Engineer: The target is a metallopeptidase from Ignisphaera aggregans: MLRYIIDRNIYDVLKDIVTTLDDVFSYILIDRVVVVRSYGSKTKALARIHALPSIWRYVLGKEAMYAIEVVDENFSKLGRDEQIKVLIHELLHIPFKFSGGLRGHGAYVNSRVVDRLYRIYISRKRING

The starting binder is a nanobody, numbered sequentially along its chain: QVQLQESGGGLVQAGGSLRLSCAVSGSIFSSYAMGWYRQAPGKQREFVASISSLGRTYYRDSVKGRFTISRDNAKNTVYLQMNSLKPEDTAVYYCNAINTDLRYSPDLNDYWGQGTQVTVSS

Co-folded model of the target and the binder:
């Protein structure tokens, strides 16, 4: 049976990524992003991003919002560094205008960009003495 | 092509100060994250300080409180004010630039200056 919980711990990781990469993700409105954890999924995906559909935005009087789903069966097996890369990957699907749509894979969403952003993120987090 | 030109290095006694500058030409400076790295003889290049295109600063622990990175977007220049210098700070200091606006630099390539020597005598 598929079920969801709000994942505040992974949200804090996501918020840390956006804050640390502030110049890269300046267009991300973090208060309009939520993180959920799913249980009982049959997918091979590690994570998925969901946009609030435009008709529901109209009906509810809401602006663009996104949910990043981490699939517990697959995501929980990752080390923290891989979890960060997955979250960076999902953030890259959010359009530069924060418009409520999703960008597909290509020049902006690929493993090379993810790896480079991860290296910038790590360099900004590390304090070497 | 983006070109970086460091200046301000030299010889200084321990406890002294130096201000490094890095002038950037050939691109839109305001979208660049800027950084300083250093390399002492026989050692690997190490991070010193960086400033995001939005002005957030990051420092190596050993230089926190002594060094200050800043930027002047009108002059296309990044600075490293180095105070309370120690012999351990002796190195070639390199300026680094990376355009973090993915619309214009999706590959996130970076650029390096030629370096400027800083020597701190005891």
């Amino acid at each position: 049976m598929l079920r969801y919980i709000i994942d505040r711990n992974i949200y804090d990781v996501l918020k840390d990524i956006v804050t640390t990469l502030d110049d890269v993700f300046s267009y991300i409105l973090i208060d309009r992003v939520v993180v959920v954890r799913s249980y009982g999924s049959k997918t091979k995906a590690l994570a998925r991003i969901h946009a609030l559909p435009s008709i529901w935005r109209y009906v509810l009087g809401k602006e663009a919002m996104y949910a990043i789903e981490v699939v517990d069966e697959n995501f929980s097996k990752l080390g923290r560094d891989e979890q960060i890369k997955v979250l960076i990957h999902e953030l890259l699907h959010i359009p530069f205008k924060f418009s409520g749509g999703l960008r597909g894979h290509g020049a902006y969403v690929n493993s090379r960009v993810v790896d480079r952003l991860y290296r910038i993120y790590i360099s900004r987090k590390r304090i070497n003495g | 092509q983006v070109q970086l030109q460091e200046s301000g290095g030299g010889l200084v006694q321990a406890g002294g100060s130096l201000r490094l500058s890095c002038a950037v030409s050939g691109s839109i400076f305001s979208s660049y994250a800027m950084g300083w790295y250093r390399q002492a003889p026989g050692k690997q290049r190490e991070f010193v300080a960086s400033i995001s295109s939005l002005g957030r600063t990051y420092y190596r622990d050993s230089v926190k409180g002594r060094f200050t990175i800043s930027r002047d977007n009108a002059k296309n220049t990044v600075y490293l004010q180095m105070n309370s210098l120690k012999p351990e700070d002796t190195a070639v200091y390199y300026c680094n630039a990376i355009n973090t606006d993915l619309r214009y630099s999706p590959d996130l390539n970076d650029y390096w200056g030629q370096g400027t020597q800083v020597t701190v005598s005891s």

Where do they meet?

Analyst: Every structure and effect on binding here is a computed estimate, not a measurement. The nanobody's CDR2 loop lies against the target's Thr19, Thr20 and acidic Asp22 and Asp23. CDR3 covers a hydrophobic patch formed by target Val24, Phe96, Leu117 and Ile120, and also reaches Arg116.

Engineer: How does the opening round, T100M+D107W+L108F in CDR3, fare?

Analyst: It scores below the start. Met100 reaches target Ile120 but lacks the threonine's hydrogen bond to Asp23. Trp107 rests on target Arg112 and Phe108 stays against Arg116 and Leu117, yet both positions lose backbone hydrogen bonds to Arg116. Salt bridges gained elsewhere apparently do not compensate.

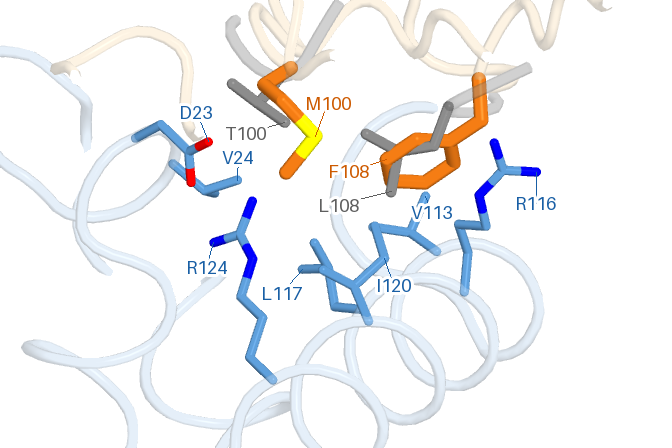
T100M and L108F near target Asp23, Arg116 and Leu117, with old side chains gray, new ones orange and target residues blue. Dashes in these pictures mark polar contacts in a single prediction; only those that persist from model to model count as bonds in the text.

Engineer: What about I98A+R103P+P106Y, also in CDR3?

Analyst: That also scores below the start. Ala98 seems too short to cover target Ile120 as isoleucine does. Pro103 keeps the contact with target Phe96, and Tyr106 only grazes Tyr108. Polar contacts appear elsewhere, but binder Ser53 and Arg56 lose hydrogen bonds to target Asp23 and Thr19.

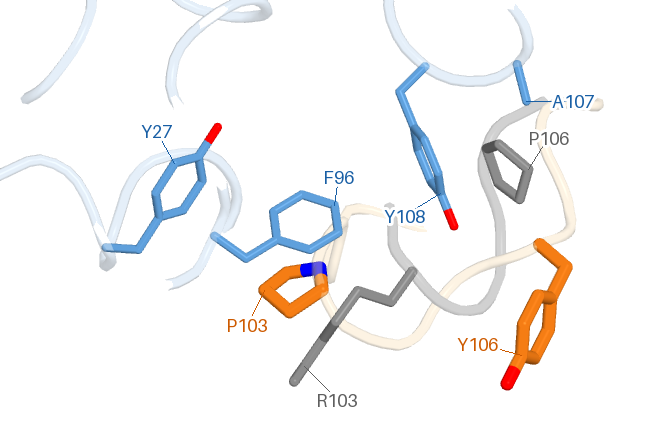
R103P and P106Y beside target Phe96, Ala107 and Tyr108.

Engineer: And S53Y+T100R?

Analyst: This pair scores far below the start, with no reliable placement on the target. Binder Ser53, through its backbone, and Thr100 both originally hydrogen-bond to target Asp23, so larger side chains may crowd that spot.

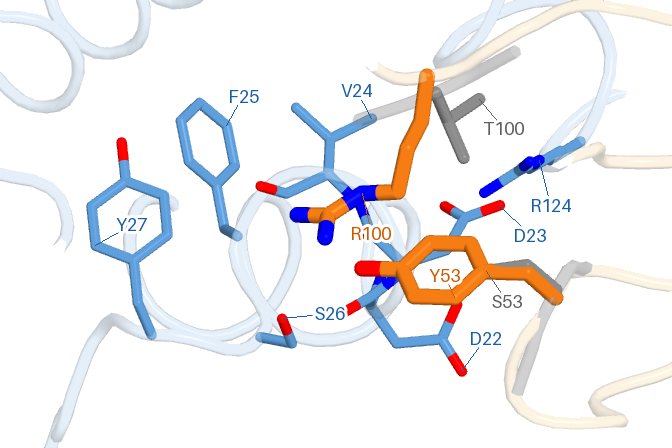
S53Y and T100R laid onto the earlier pose, near target Asp22, Asp23 and Val24.

Engineer: What does L54R+R56S+D107N do?

Analyst: It scores above the start and becomes the running best. Arg54 keeps the leucine's contacts with target Asp22 and Asp23 and adds Ser26. Ser56 hydrogen-bonds to target Asp22, replacing the arginine's bond to the Thr19 backbone, while Asn107 loses the backbone bond to target Arg116. A positive charge and a short hydroxyl plausibly suit the acidic pair, though no substitution is isolated. All three carry forward.

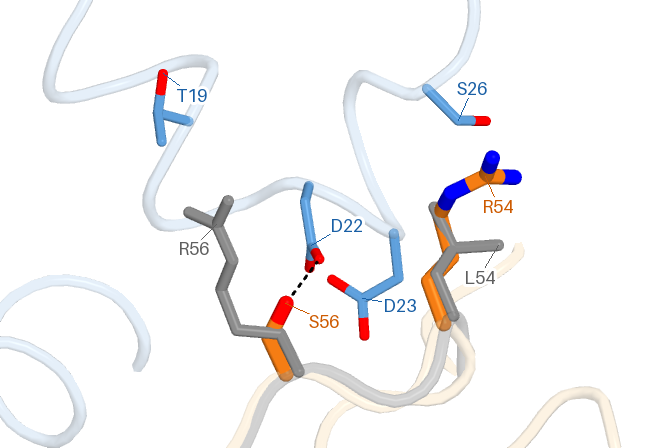
L54R and R56S beside target Thr19, Asp22, Asp23 and Ser26.

Engineer: How about S50R+Y58S in CDR2?

Analyst: It scores far below the running best, and its position is uncertain. Binder Tyr58 normally hydrogen-bonds to the target's Thr20 backbone and leans on Arg124, which binder Ser50 just brushes. Serine probably cannot span the tyrosine's reach, and Arg50 may repel that target arginine.

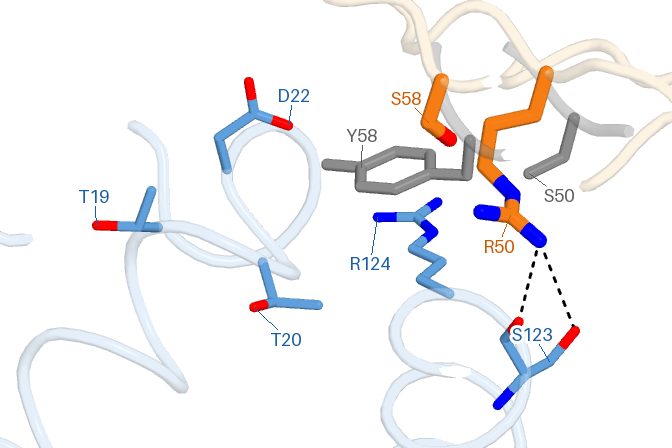
S50R and Y58S near target Thr20 and Arg124.

Engineer: Where does R103M+P106V+L108D land?

Analyst: Far below the running best. Met103 retains target Phe96 and adds a backbone hydrogen bond to Tyr108, while Val106 touches Ala107 as well as Tyr108. Binder Asp108, however, gives up the leucine's packing against target Arg116 and Leu117, along with its backbone bond. A short, charged side chain likely suits that surface poorly.

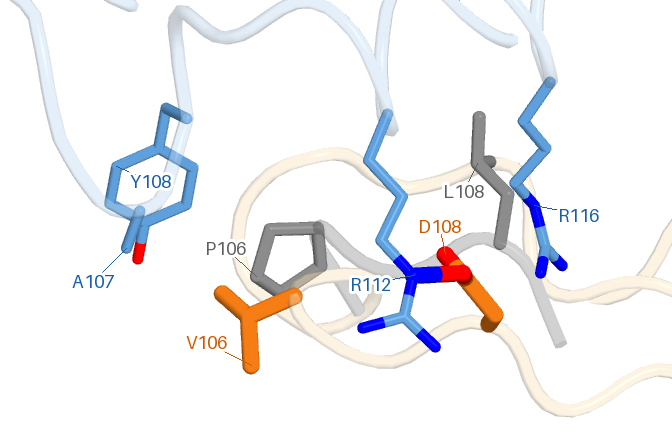
L108D and P106V near target Ala107, Tyr108 and Arg116, with the old binder laid onto the new pose.

Engineer: What happens with S50W+S52R+I98G?

Analyst: The variant scores far below the running best and has no dependable binding mode. Binder Ser52 ordinarily hydrogen-bonds to target Asp22 and sits against Asp23. Two bulky replacements may overfill the CDR2 face, while Gly98 has no side chain to offer target Ile120.

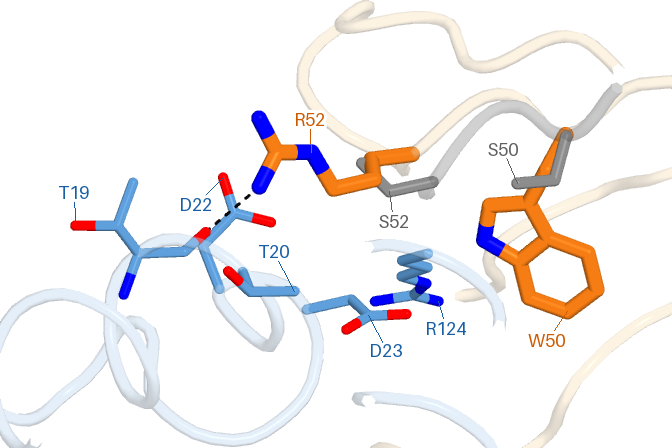
S50W and S52R near target Asp22, Asp23 and Arg124.

Engineer: And R54Y+N107E?

Analyst: That scores below the running best. Tyr54 gains a hydrogen bond to target Ser26 but leaves Asp22, and Glu107 forms backbone bonds to target Arg112 and Arg116. Losing the positive charge beside the acidic pair may outweigh those additions.

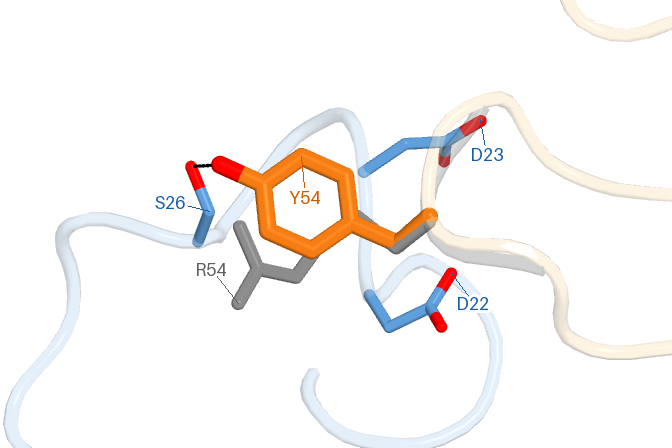
R54Y beside target Asp22, Asp23 and Ser26.

Engineer: How does S50V+S52R+R103Y compare?

Analyst: It falls far below the running best, with a placement too uncertain to read contacts from. Arginine again replaces the binder's small Ser52, a possible cause, but the changes facing target Arg124 and Phe96 could contribute too.

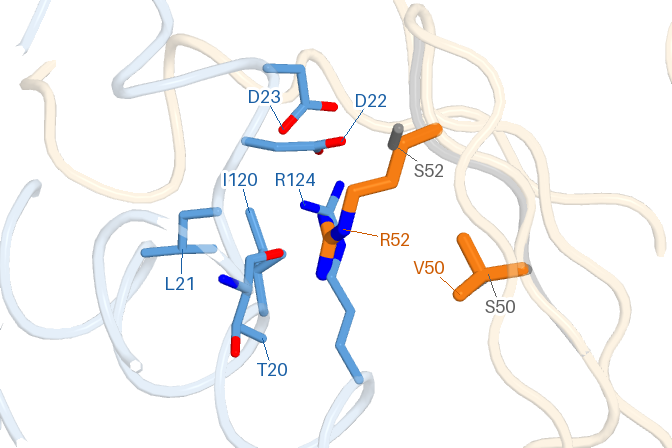
S50V and S52R laid onto the earlier pose, near target Asp22, Asp23 and Arg124.

Engineer: What of A33R+R54N+Y58Q?

Analyst: This round scores far below the running best and yields no trustworthy complex. Ala33, in CDR1, lies just within reach of target Asp23 and Arg124, where arginine may not fit. The binder also gives up Arg54's charge and Tyr58's ring, so the causes cannot be separated.

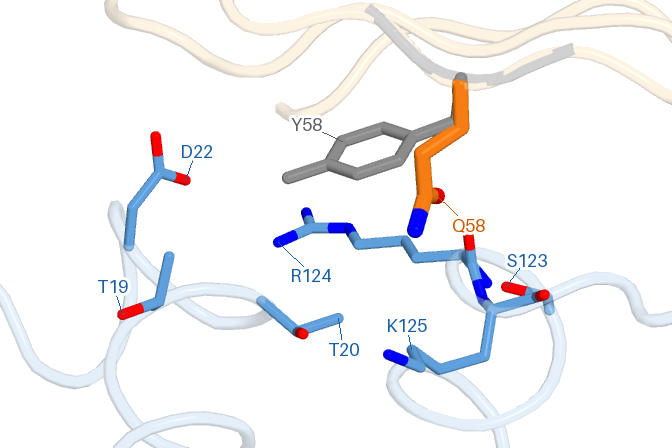
Y58Q laid onto the earlier pose, near target Thr20 and Arg124.

Engineer: And A33G+S56T+Y58E?

Analyst: Again the design scores far below the running best, without a settled position. The first two substitutions are modest in size, so suspicion falls on removing binder Tyr58. Glutamate could in principle pair with target Arg124, but the ring's shape may matter more.

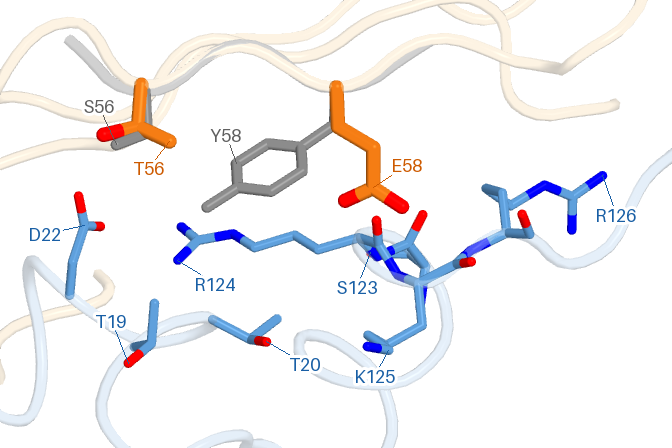
S56T and Y58E laid onto the earlier pose, near target Thr20, Asp22 and Arg124.

Engineer: What comes of N109P+D110E in CDR3?

Analyst: It scores above the running best, and both substitutions carry forward. Glu110 keeps the aspartate's salt bridge with target Arg116, and position 109 has no stable target contact before or after. Binder Pro106 gains contact with target Ala107, and framework Asp61 regains target Ile127. Proline may stiffen the loop, or the longer acid may ease the bridge's geometry.

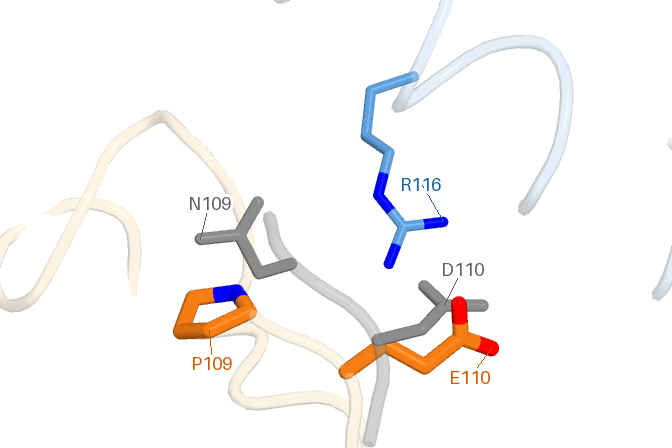
N109P and D110E near target Arg116.

Engineer: How does I28T+T57P do?

Analyst: It scores about level with the running best and is not kept. Neither position, in CDR1 and CDR2 respectively, steadily touches the target in either form, which may explain the indifference.

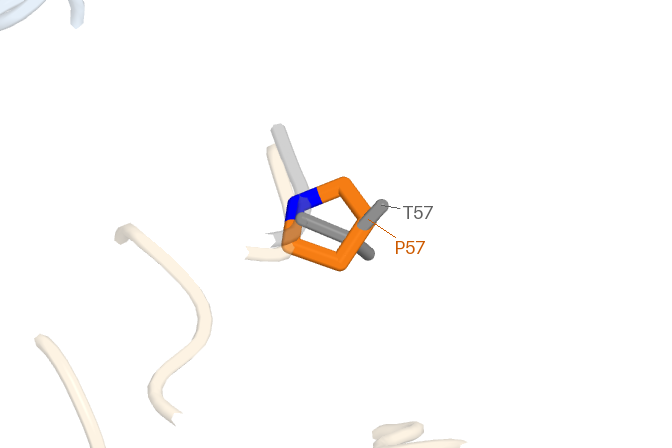
T57P, with no target residue close enough to draw.

Engineer: What about R54T+I98Q?

Analyst: That pair scores far below the running best. Thr54 hydrogen-bonds to target Asp22 but no longer reaches Ser26, and Gln98 sets a polar group against hydrophobic target Ile120. Binder Ser52 also loses its bond to Asp22, and Glu110 its bridge to Arg116, suggesting that both loops are disturbed.

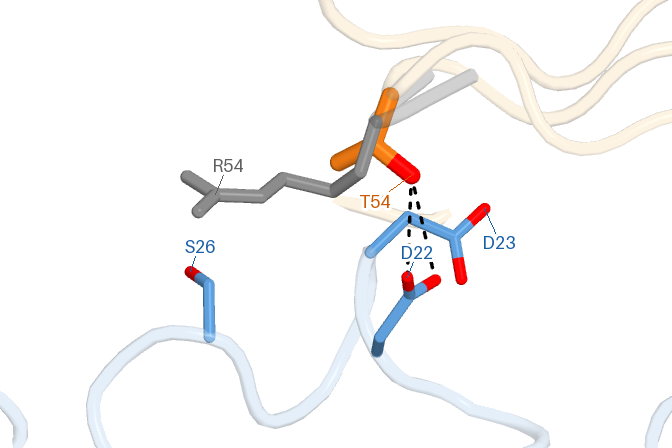
R54T beside target Asp22, Asp23 and Ser26.

Engineer: And S52R+S53T?

Analyst: It comes in far below the running best. Arg52 makes a salt bridge with target Asp22 but presses against the like-charged Arg124. Thr53 loses the backbone bond to target Asp23, and binder Arg54 leaves Asp22, Asp23 and Ser26. Although framework Phe47 picks up target Ile127, the new bridge seems to come at the expense of the wider CDR2 fit.

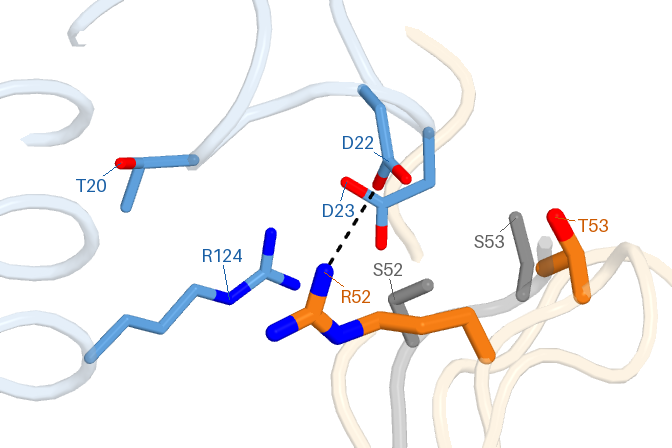
S52R and S53T near target Asp22, Asp23 and Arg124.

Engineer: Which design is best overall?

Analyst: The one carrying L54R+R56S+D107N+N109P+D110E, which scores far above the start and has a confidently predicted interface: QVQLQESGGGLVQAGGSLRLSCAVSGSIFSSYAMGWYRQAPGKQREFVASISSRGSTYYRDSVKGRFTISRDNAKNTVYLQMNSLKPEDTAVYYCNAINTDLRYSPNLPEYWGQGTQVTVSS

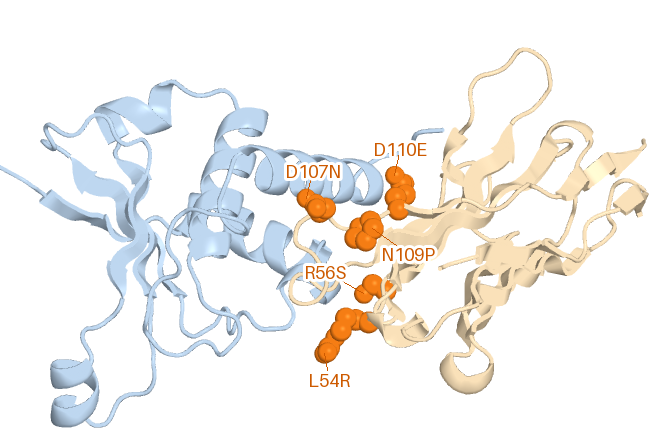
The whole final complex, target pale blue and binder pale orange, with side chains that differ from the start as orange spheres.

Engineer: So what does this target want from a binder?

Analyst: Around target Asp22 and Asp23, the predictions favor small polar serines at binder positions 52, 53 and 56, a hydrogen-bonding Thr100, and a long, positive Arg54. They also favor aromatic Tyr58 against target Thr20 and Arg124.

In CDR3, they favor hydrophobic Ile98 on target Ile120 and Leu108 on Arg116 and Leu117, with Pro109 beside an acidic Glu110 that pairs with Arg116. Binder Leu102, never varied, covers target Val24 and Phe96, while binder Arg103 and Pro106 extend the contact across Phe96, Ala107 and Tyr108.

They disfavor bulk at binder positions 50, 52 and 53, removing Tyr58's ring or Arg54's charge, shrinking Ile98, and polar replacements at 98 or 108. Because the substitutions come in groups, each preference is an inference, but new polar contacts repeatedly fail to make up for disturbing the existing fit.